# Designing a nanobody against an XkdN-like protein

A helical surface that mixes hydrocarbon side chains with amides and charged groups poses a chemical problem. A binder gains by shielding the oily parts from water, but pays for any polar group it buries without a partner. Our target, an XkdN-like protein from Lactobacillaceae, offers such a surface. Every structure and binding effect here is a model's best guess, and none is measured.

Target sequence: MTTSIEAFLAPNVTPIENAEVNFDRFKAPFIVKPLSQAEAETIRKANMKREKNKLGGTTAQLNQNGYVDGLILAAVVQPDLNNADLQKSYGTPGKPLDTLRAMLLAGEYAELGNQVQKVSGFDEEEDVDEVAEDVKN

Starting nanobody: QVQLQESGGGLVQAGGSLRLSCAASGSFFFFMNTTWYRQAPGKQREWVATMDFDGELQYASSVEGRFTLSRDNAKNTVYLQMNSLKPEDTAVYYCNLKIFAFQYWGQGTQVTVSS

In silico complex, binder last:
Amino acid sequence: MTTSIEAFLAPNVTPIENAEVNFDRFKAPFIVKPLSQAEAETIRKANMKREKNKLGGTTAQLNQNGYVDGLILAAVVQPDLNNADLQKSYGTPGKPLDTLRAMLLAGEYAELGNQVQKVSGFDEEEDVDEVAEDVKN
Amino acid sequence: QVQLQESGGGLVQAGGSLRLSCAASGSFFFFMNTTWYRQAPGKQREWVATMDFDGELQYASSVEGRFTLSRDNAKNTVYLQMNSLKPEDTAVYYCNLKIFAFQYWGQGTQVTVSS
Repeated sequence: MTTSIEAFLAPNVTPIENAEVNFDRFKAPFIVKPLSQAEAETIRKANMKREKNKLGGTTAQLNQNGYVDGLILAAVVQPDLNNADLQKSYGTPGKPLDTLRAMLLAGEYAELGNQVQKVSGFDEEEDVDEVAEDVKN
Repeated sequence: QVQLQESGGGLVQAGGSLRLSCAASGSFFFFMNTTWYRQAPGKQREWVATMDFDGELQYASSVEGRFTLSRDNAKNTVYLQMNSLKPEDTAVYYCNLKIFAFQYWGQGTQVTVSS
């Protein structure tokens, strides 16, 4: 079969829908979007630190916590975490990540992160029985 | 950096119970994708149980009905309740936490079930 480039054009690809994340303390859901590889890479680069190695060269090390927080922040489309009134109401003007972290209980932030992982496809590759077989190796 | 610590292992007679804990620390948020593995001496490591991204609980057939996963988000801890223990359950038990593309492992806790 000949595969046409038409199958890969952006208008012809099925979009991944946003996910709603409901927390009882809020009157409206959070909404998170899927992250593209391009978005993830931009966030990864923003969280790299350059460190000297023992041979005098430079190695890049990833700030994993900053990267994970950055992914979650970039995925939230509702509420608008750049809204000045929202930020002020949590005492975090100019700081959208700090605003998000102040809004949520620790368990709520963890659930938001789970949903960002799910909507972006981090959850899709393994049957747990298959993982058990692979772990043996 | 996230660090995991297993605890709750020990020596127990067959038919007994233990509760293992996997506590995350360092930096935090607790994700659903937590897995227990075990490794007996001279054997390959085997999967035991998983709490997946949807919060669904999945168990290896050898432990289903005897082992139960739970979590306490306030303590950043996942528990593995092990009932009706058998000598075959003797192993070092490890927890694994998967956050996006990262995996974190604990050092393990020994469980020994005497006949």

Residues are numbered sequentially along each chain, with no antibody numbering scheme. Each variant edits the baseline, the best binder so far, and is compared with it.

1. The first edit changes phenylalanine 29 to asparagine in CDR1, the binder's first recognition loop, where the ring rests against target Tyr109 and Ala110. Predicted binding is about the same, and the baseline stays. Asn29 still touches Tyr109 but leaves Ala110, and binder Ser27 loses its hydrogen bond to target Asn65. Since a small amide does about as well, the ring probably contributes little.

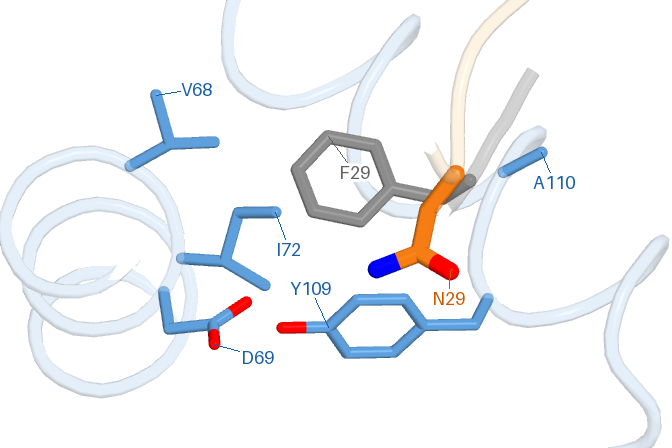
Phenylalanine 29 to asparagine near target Tyr109 and Ala110, with the old side chain gray, the new one orange and target residues blue. These views use one predicted model apiece and draw its polar contacts as dashes; the text counts only contacts that most of the models share.

2. Two edits come together: serine 27 to arginine in CDR1 and phenylalanine 102 to tyrosine in CDR3. The serine hydrogen-bonds to target Asn65, while the phenylalanine lies against target Leu62, Gln64, Tyr67 and Val68. This variant is expected to be a much weaker binder and is dropped. The model cannot place it reliably. Either the long, charged arginine or the added hydroxyl could be hard to accommodate.

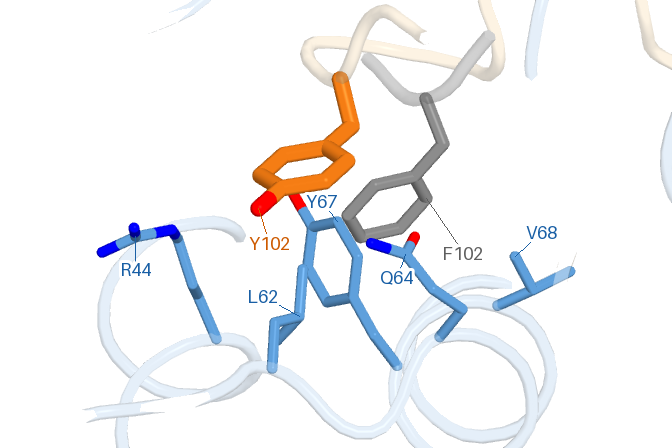
Phenylalanine 102 to tyrosine, with target Leu62, Gln64, Tyr67 and Val68.

3. In CDR2, phenylalanine 53 to serine removes a ring that contacts target Gln117, Phe122 and Asp123. The modelled interaction holds roughly steady, so the baseline is retained. Ser53 touches Asp123 and hydrogen-bonds to it, and the binder shifts, bringing its Phe30 against target Asn114. These new contacts may offset the lost aromatic surface.

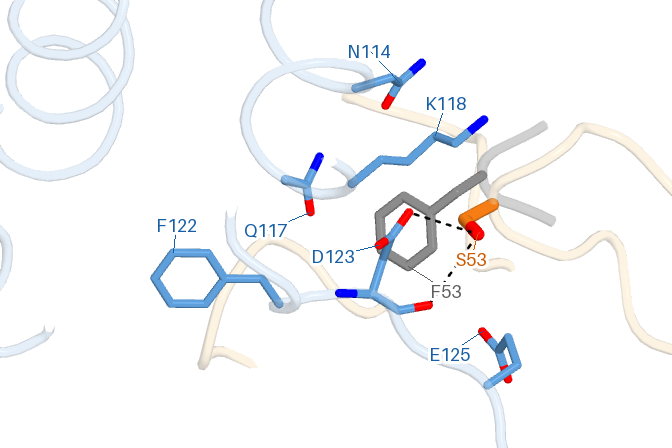
Phenylalanine 53 to serine, with target Gln117, Phe122 and Asp123.

4. Next is phenylalanine 100 to valine in CDR3. The ring sits among target Val68, Leu71, Val116, Gln117 and Phe122, and the residue's backbone hydrogen-bonds to Gln117. The edit is predicted to weaken binding sharply and is discarded. No dependable arrangement of the complex emerges. Valine is hydrophobic too, but probably too short to fill this largely nonpolar pocket.

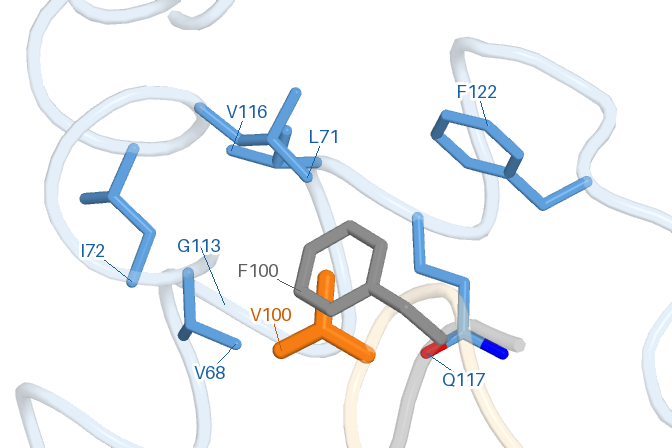
Phenylalanine 100 to valine, with target Val68, Leu71, Val116, Gln117 and Phe122.

5. This variant pairs isoleucine 99 to proline with tyrosine 104 to proline, both in CDR3. The isoleucine only grazes target Val68 and Gln117, and the tyrosine hydrogen-bonds to target Gln64. Together the edits are expected to hurt badly, and neither is kept. The binder's position becomes uncertain. Proline restricts the backbone and lacks an amide hydrogen, so either edit could distort the loop, besides the loss of the tyrosine's hydroxyl.

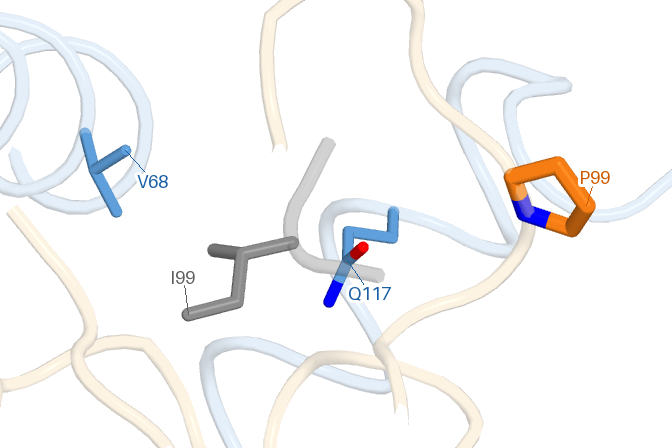
Isoleucine 99 to proline, overlaid on the baseline pose near target Val68 and Gln117.

6. Methionine 32 to alanine in CDR1 accompanies phenylalanine 53 to tyrosine in CDR2. The methionine touches target Asn114 and hydrogen-bonds to it through the backbone, while the ring meets target Gln117, Phe122 and Asp123. The modelled interaction gets weaker, and the pair is set aside. There is no trustworthy structure to inspect. Alanine may leave a gap, or tyrosine's hydroxyl may fit poorly, but the effects cannot be separated.

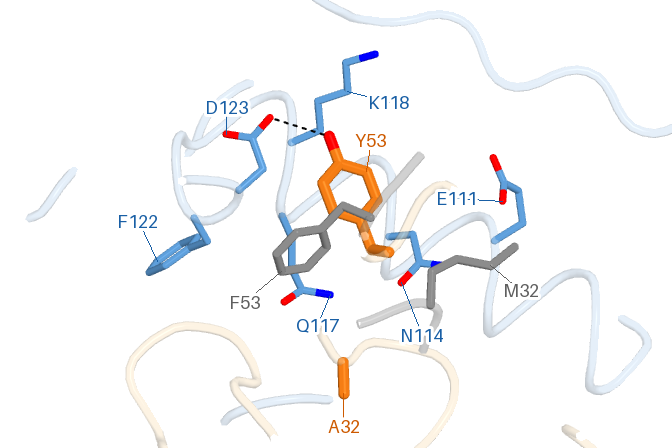
Methionine 32 to alanine and phenylalanine 53 to tyrosine, with target Asn114, Gln117, Phe122 and Asp123.

7. Phenylalanine 102 to asparagine replaces the CDR3 ring beside target Leu62, Gln64, Tyr67 and Val68 with an amide. The result is expected to be a far weaker binder, leaving the baseline in place. The model finds no convincing way to seat it. A short polar side chain likely covers this patch poorly and gives up its bonds to water for little return.

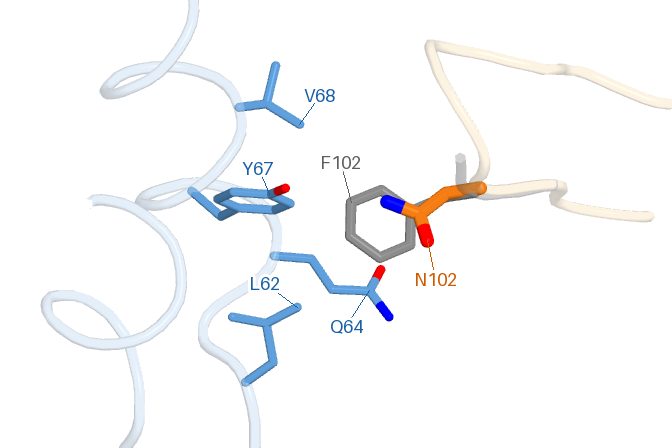
Phenylalanine 102 to asparagine, overlaid on the baseline pose beside target Leu62, Gln64, Tyr67 and Val68.

8. At the same position, phenylalanine 102 to leucine sets a branched hydrocarbon where the ring meets target Leu62, Gln64, Tyr67 and Val68. This is predicted to strengthen binding, and it becomes the baseline. Leu102 touches only Gln64 and Tyr67, but the pose shifts: binder Phe31 gains contact with target Ile72 and Ala110, and binder Tyr104 settles against Gln64. Leucine resembles asparagine in size, so nonpolar character seems to matter, while having less bulk than phenylalanine may let other residues fit better.

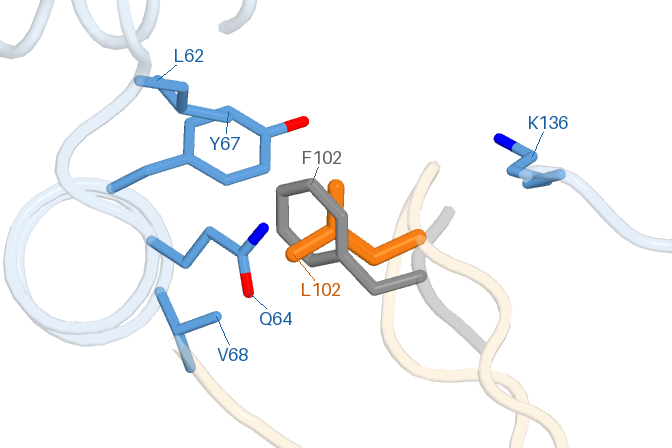
Phenylalanine 102 to leucine, with target Leu62, Gln64, Tyr67 and Val68.

9. Phenylalanine 100 to tryptophan is combined with leucine 102 to lysine. The ring's pocket now includes target Ile72 along with Val68, Leu71, Val116, Gln117 and Phe122, and the leucine lies against target Gln64 and Tyr67. The modelled interaction gets much weaker, so both edits are dropped. The complex has no reliable pose. Tryptophan may overfill the pocket, or lysine may bring charge where hydrocarbon is preferred.

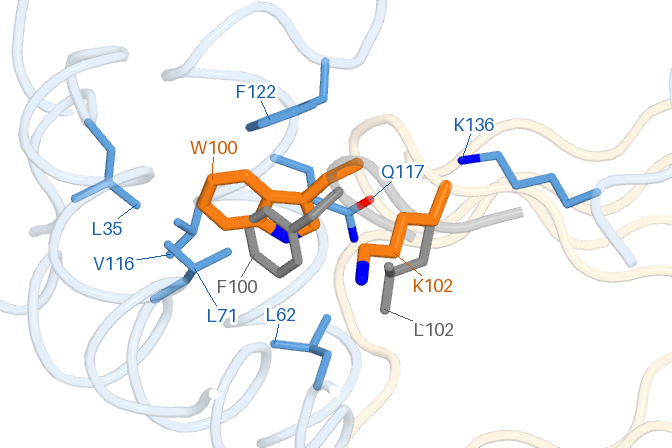
Phenylalanine 100 to tryptophan and leucine 102 to lysine, overlaid on the baseline pose with target Leu62, Leu71, Val116 and Phe122.

10. Back in CDR1, phenylalanine 31 to methionine replaces a ring that touches target Val68, Ile72, Ala110 and Gly113. The edit is expected to help and is carried forward. Met31 trades Val68 for target Tyr109, keeps the other contacts and adds a backbone hydrogen bond to target Gln117. A flexible nonpolar chain may follow the helical surfaces better than a rigid ring. That apparently outweighs losing binder Ser27's hydrogen bond to target Asn65 and binder Asp54's packing against target Lys118.

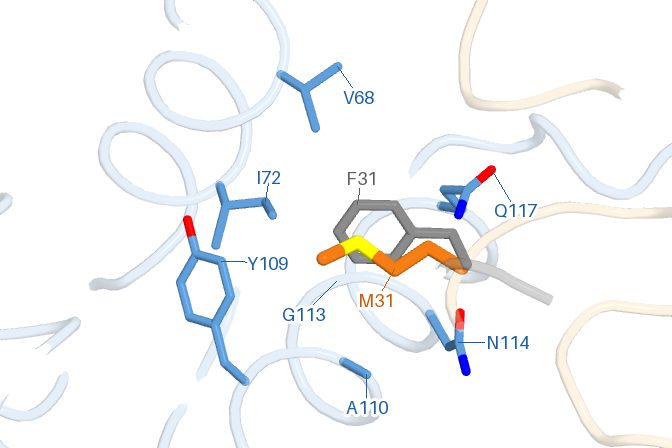
Phenylalanine 31 to methionine, with target Ile72, Tyr109, Ala110, Gly113 and Gln117.

11. Phenylalanine 100 to serine puts a small hydroxyl-bearing residue where the ring nestles among target Val68, Leu71, Ile72, Val116, Gln117 and Phe122. Binding is predicted to weaken greatly, and the baseline stands. The model cannot settle on a placement. Serine could in principle keep the backbone hydrogen bond to Gln117, so the likelier problem is an emptied pocket.

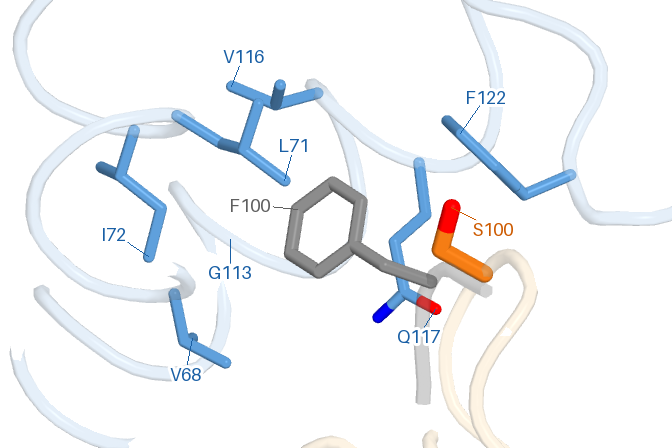
Phenylalanine 100 to serine, overlaid on the baseline pose with target Val68, Leu71, Ile72, Val116 and Phe122.

12. Phenylalanine 100 to arginine offers that same target pocket, lined by Val68, Leu71 and their neighbors, a long side chain with a flat, charged tip. It is expected to hurt severely and is not kept. Again the binding geometry is uncertain. Arginine has the reach, but none of the ring's target partners is acidic, so burying its charge is probably costly.

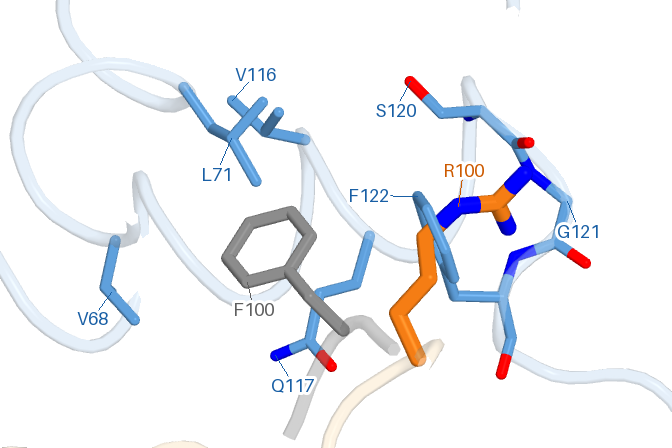
Phenylalanine 100 to arginine, overlaid on the baseline pose with target Val68, Leu71, Val116 and Phe122.

13. One step along CDR3 comes isoleucine 99 to glutamate, at a residue that now leans on target Val68. This variant is expected to be a much weaker binder and is discarded. No credible complex is obtained. A carboxylate beside valine would likely shed water without finding a partner, and it might also unsettle the loop carrying binder Phe100.

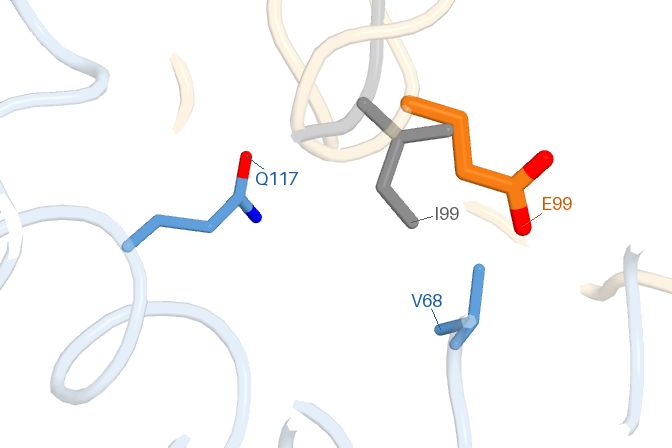
Isoleucine 99 to glutamate, overlaid on the baseline pose near target Val68 and Gln117.

14. Phenylalanine 30 to leucine in CDR1 joins isoleucine 99 to leucine in CDR3. The old residues touch target Ala110 and Val68, respectively. The modelled interaction gets stronger, and both edits enter the baseline. Each leucine keeps its predecessor's partner. Elsewhere, Arg45 in the binder's framework gains contact with target Val135, while binder Phe53 loses a backbone hydrogen bond to target Asn114. The local contacts do not explain the gain, and this variant alone cannot assign it to either edit.

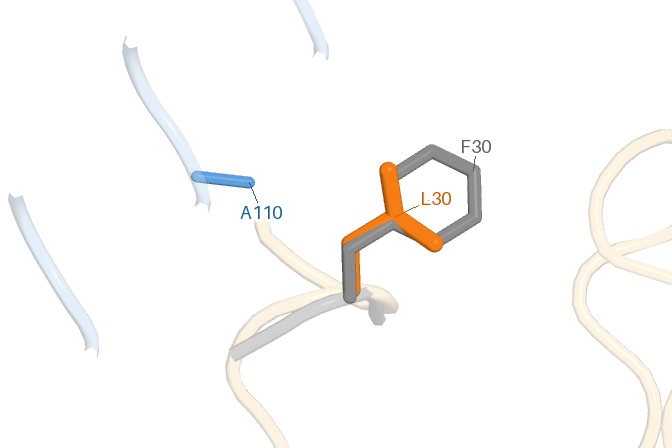
Phenylalanine 30 to leucine, with target Ala110.

15. Serine 27 to asparagine lengthens a CDR1 residue that by now only brushes target Asn65. Predicted binding is essentially unchanged, so the serine stays. Asn27 does hydrogen-bond to Asn65, but the pose shifts and binder Arg45 no longer rests against target Val135. The changes may cancel, or the bond may be worth little, since water competes for the same groups.

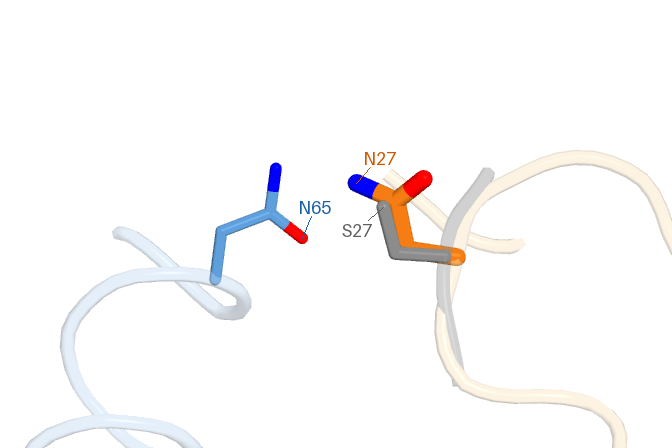
Serine 27 to asparagine, with target Asn65.

16. Phenylalanine 53 to leucine revisits the CDR2 ring, which now lies along target Asn114, Gln117 and Lys118. The edit is expected neither to help nor to hurt appreciably, and is not adopted. Leu53 keeps those partners and adds target Asp123. As the binder moves, its Tyr37 leaves target Val131, and its Asp54 escapes a close approach to the like-charged target Glu111. As with serine, the ring seems dispensable on this polar stretch.

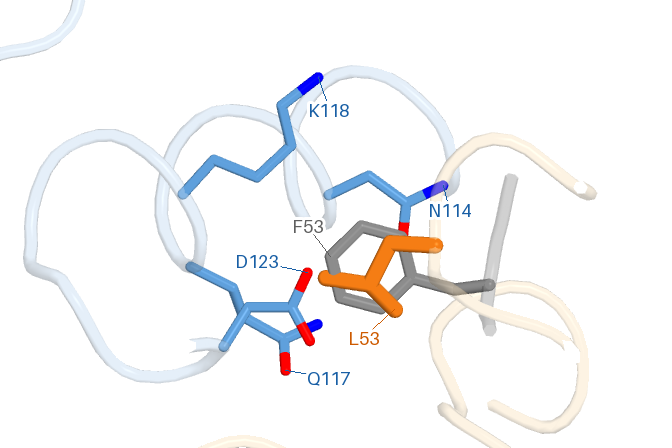
Phenylalanine 53 to leucine, with target Asn114, Gln117, Lys118 and Asp123.

17. Leucine 99 to isoleucine restores the original CDR3 residue at the contact with target Val68. The modelled interaction is about as strong as before, and the baseline keeps leucine. Ile99 also touches Val68. The pose shifts, with binder Phe53 regaining its backbone hydrogen bond to target Asn114 and binder Tyr37 leaving target Val131. The isomers look interchangeable, which suggests that Leu30 supplies most of the gain in variant 14.

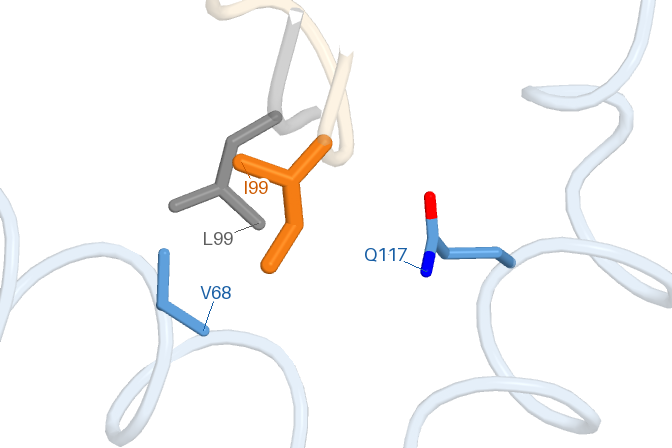
Leucine 99 to isoleucine, with target Val68 and Gln117.

The best design overall is variant 14, which carries phenylalanine 30 to leucine, phenylalanine 31 to methionine, isoleucine 99 to leucine and phenylalanine 102 to leucine. It is expected to be a much stronger binder than the starting nanobody, and its interface is modelled with confidence.

Final sequence: QVQLQESGGGLVQAGGSLRLSCAASGSFFLMMNTTWYRQAPGKQREWVATMDFDGELQYASSVEGRFTLSRDNAKNTVYLQMNSLKPEDTAVYYCNLKLFALQYWGQGTQVTVSS

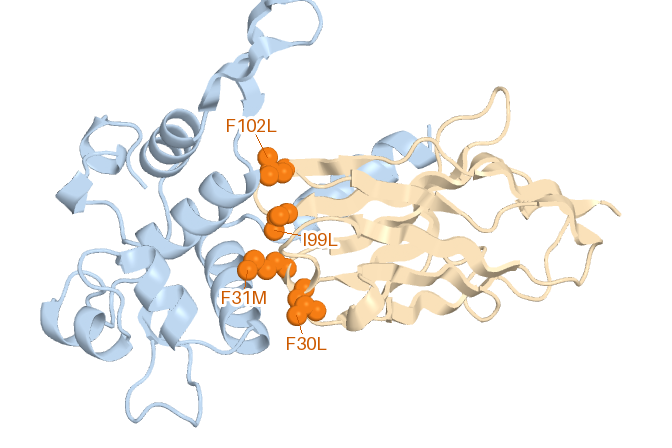
The whole final complex, with the target pale blue, the binder pale orange and side chains that differ from the start as orange spheres.

So what does this target want? The predictions favor a phenylalanine at binder position 100, filling the target pocket formed by Val68, Leu71, Ile72, Val116, Gln117 and Phe122. Around it they favor nonpolar side chains without rings: leucine at 102 against target Gln64 and Tyr67, methionine at 31 across target Ile72, Tyr109, Ala110 and Gly113, leucine or isoleucine at 99 against target Val68, and probably leucine at 30 against target Ala110.

Other modelled contacts surround this core, though they are not tested individually. Binder Phe28 lies against target Asn65, Val68 and Asp69, binder Gln1 and Tyr104 hydrogen-bond to target Gln64, and binder Asp54 forms a salt bridge with target Lys118. The binder's framework residues Tyr37, Arg45, Glu46 and Trp47 cover target Val131 and Val135. Binder positions 27, 29 and 53 each tolerate some substitution, with no predicted gain.

The predictions argue against shrinking or charging binder position 100, placing an acid at 99, or putting a small polar residue at 102. Prolines in CDR3, tryptophan at 100, and lysine or tyrosine at 102 also deserve caution, although they appear only in paired edits. Overall, the modelled interface favors one well-fitted ring with aliphatic support around it.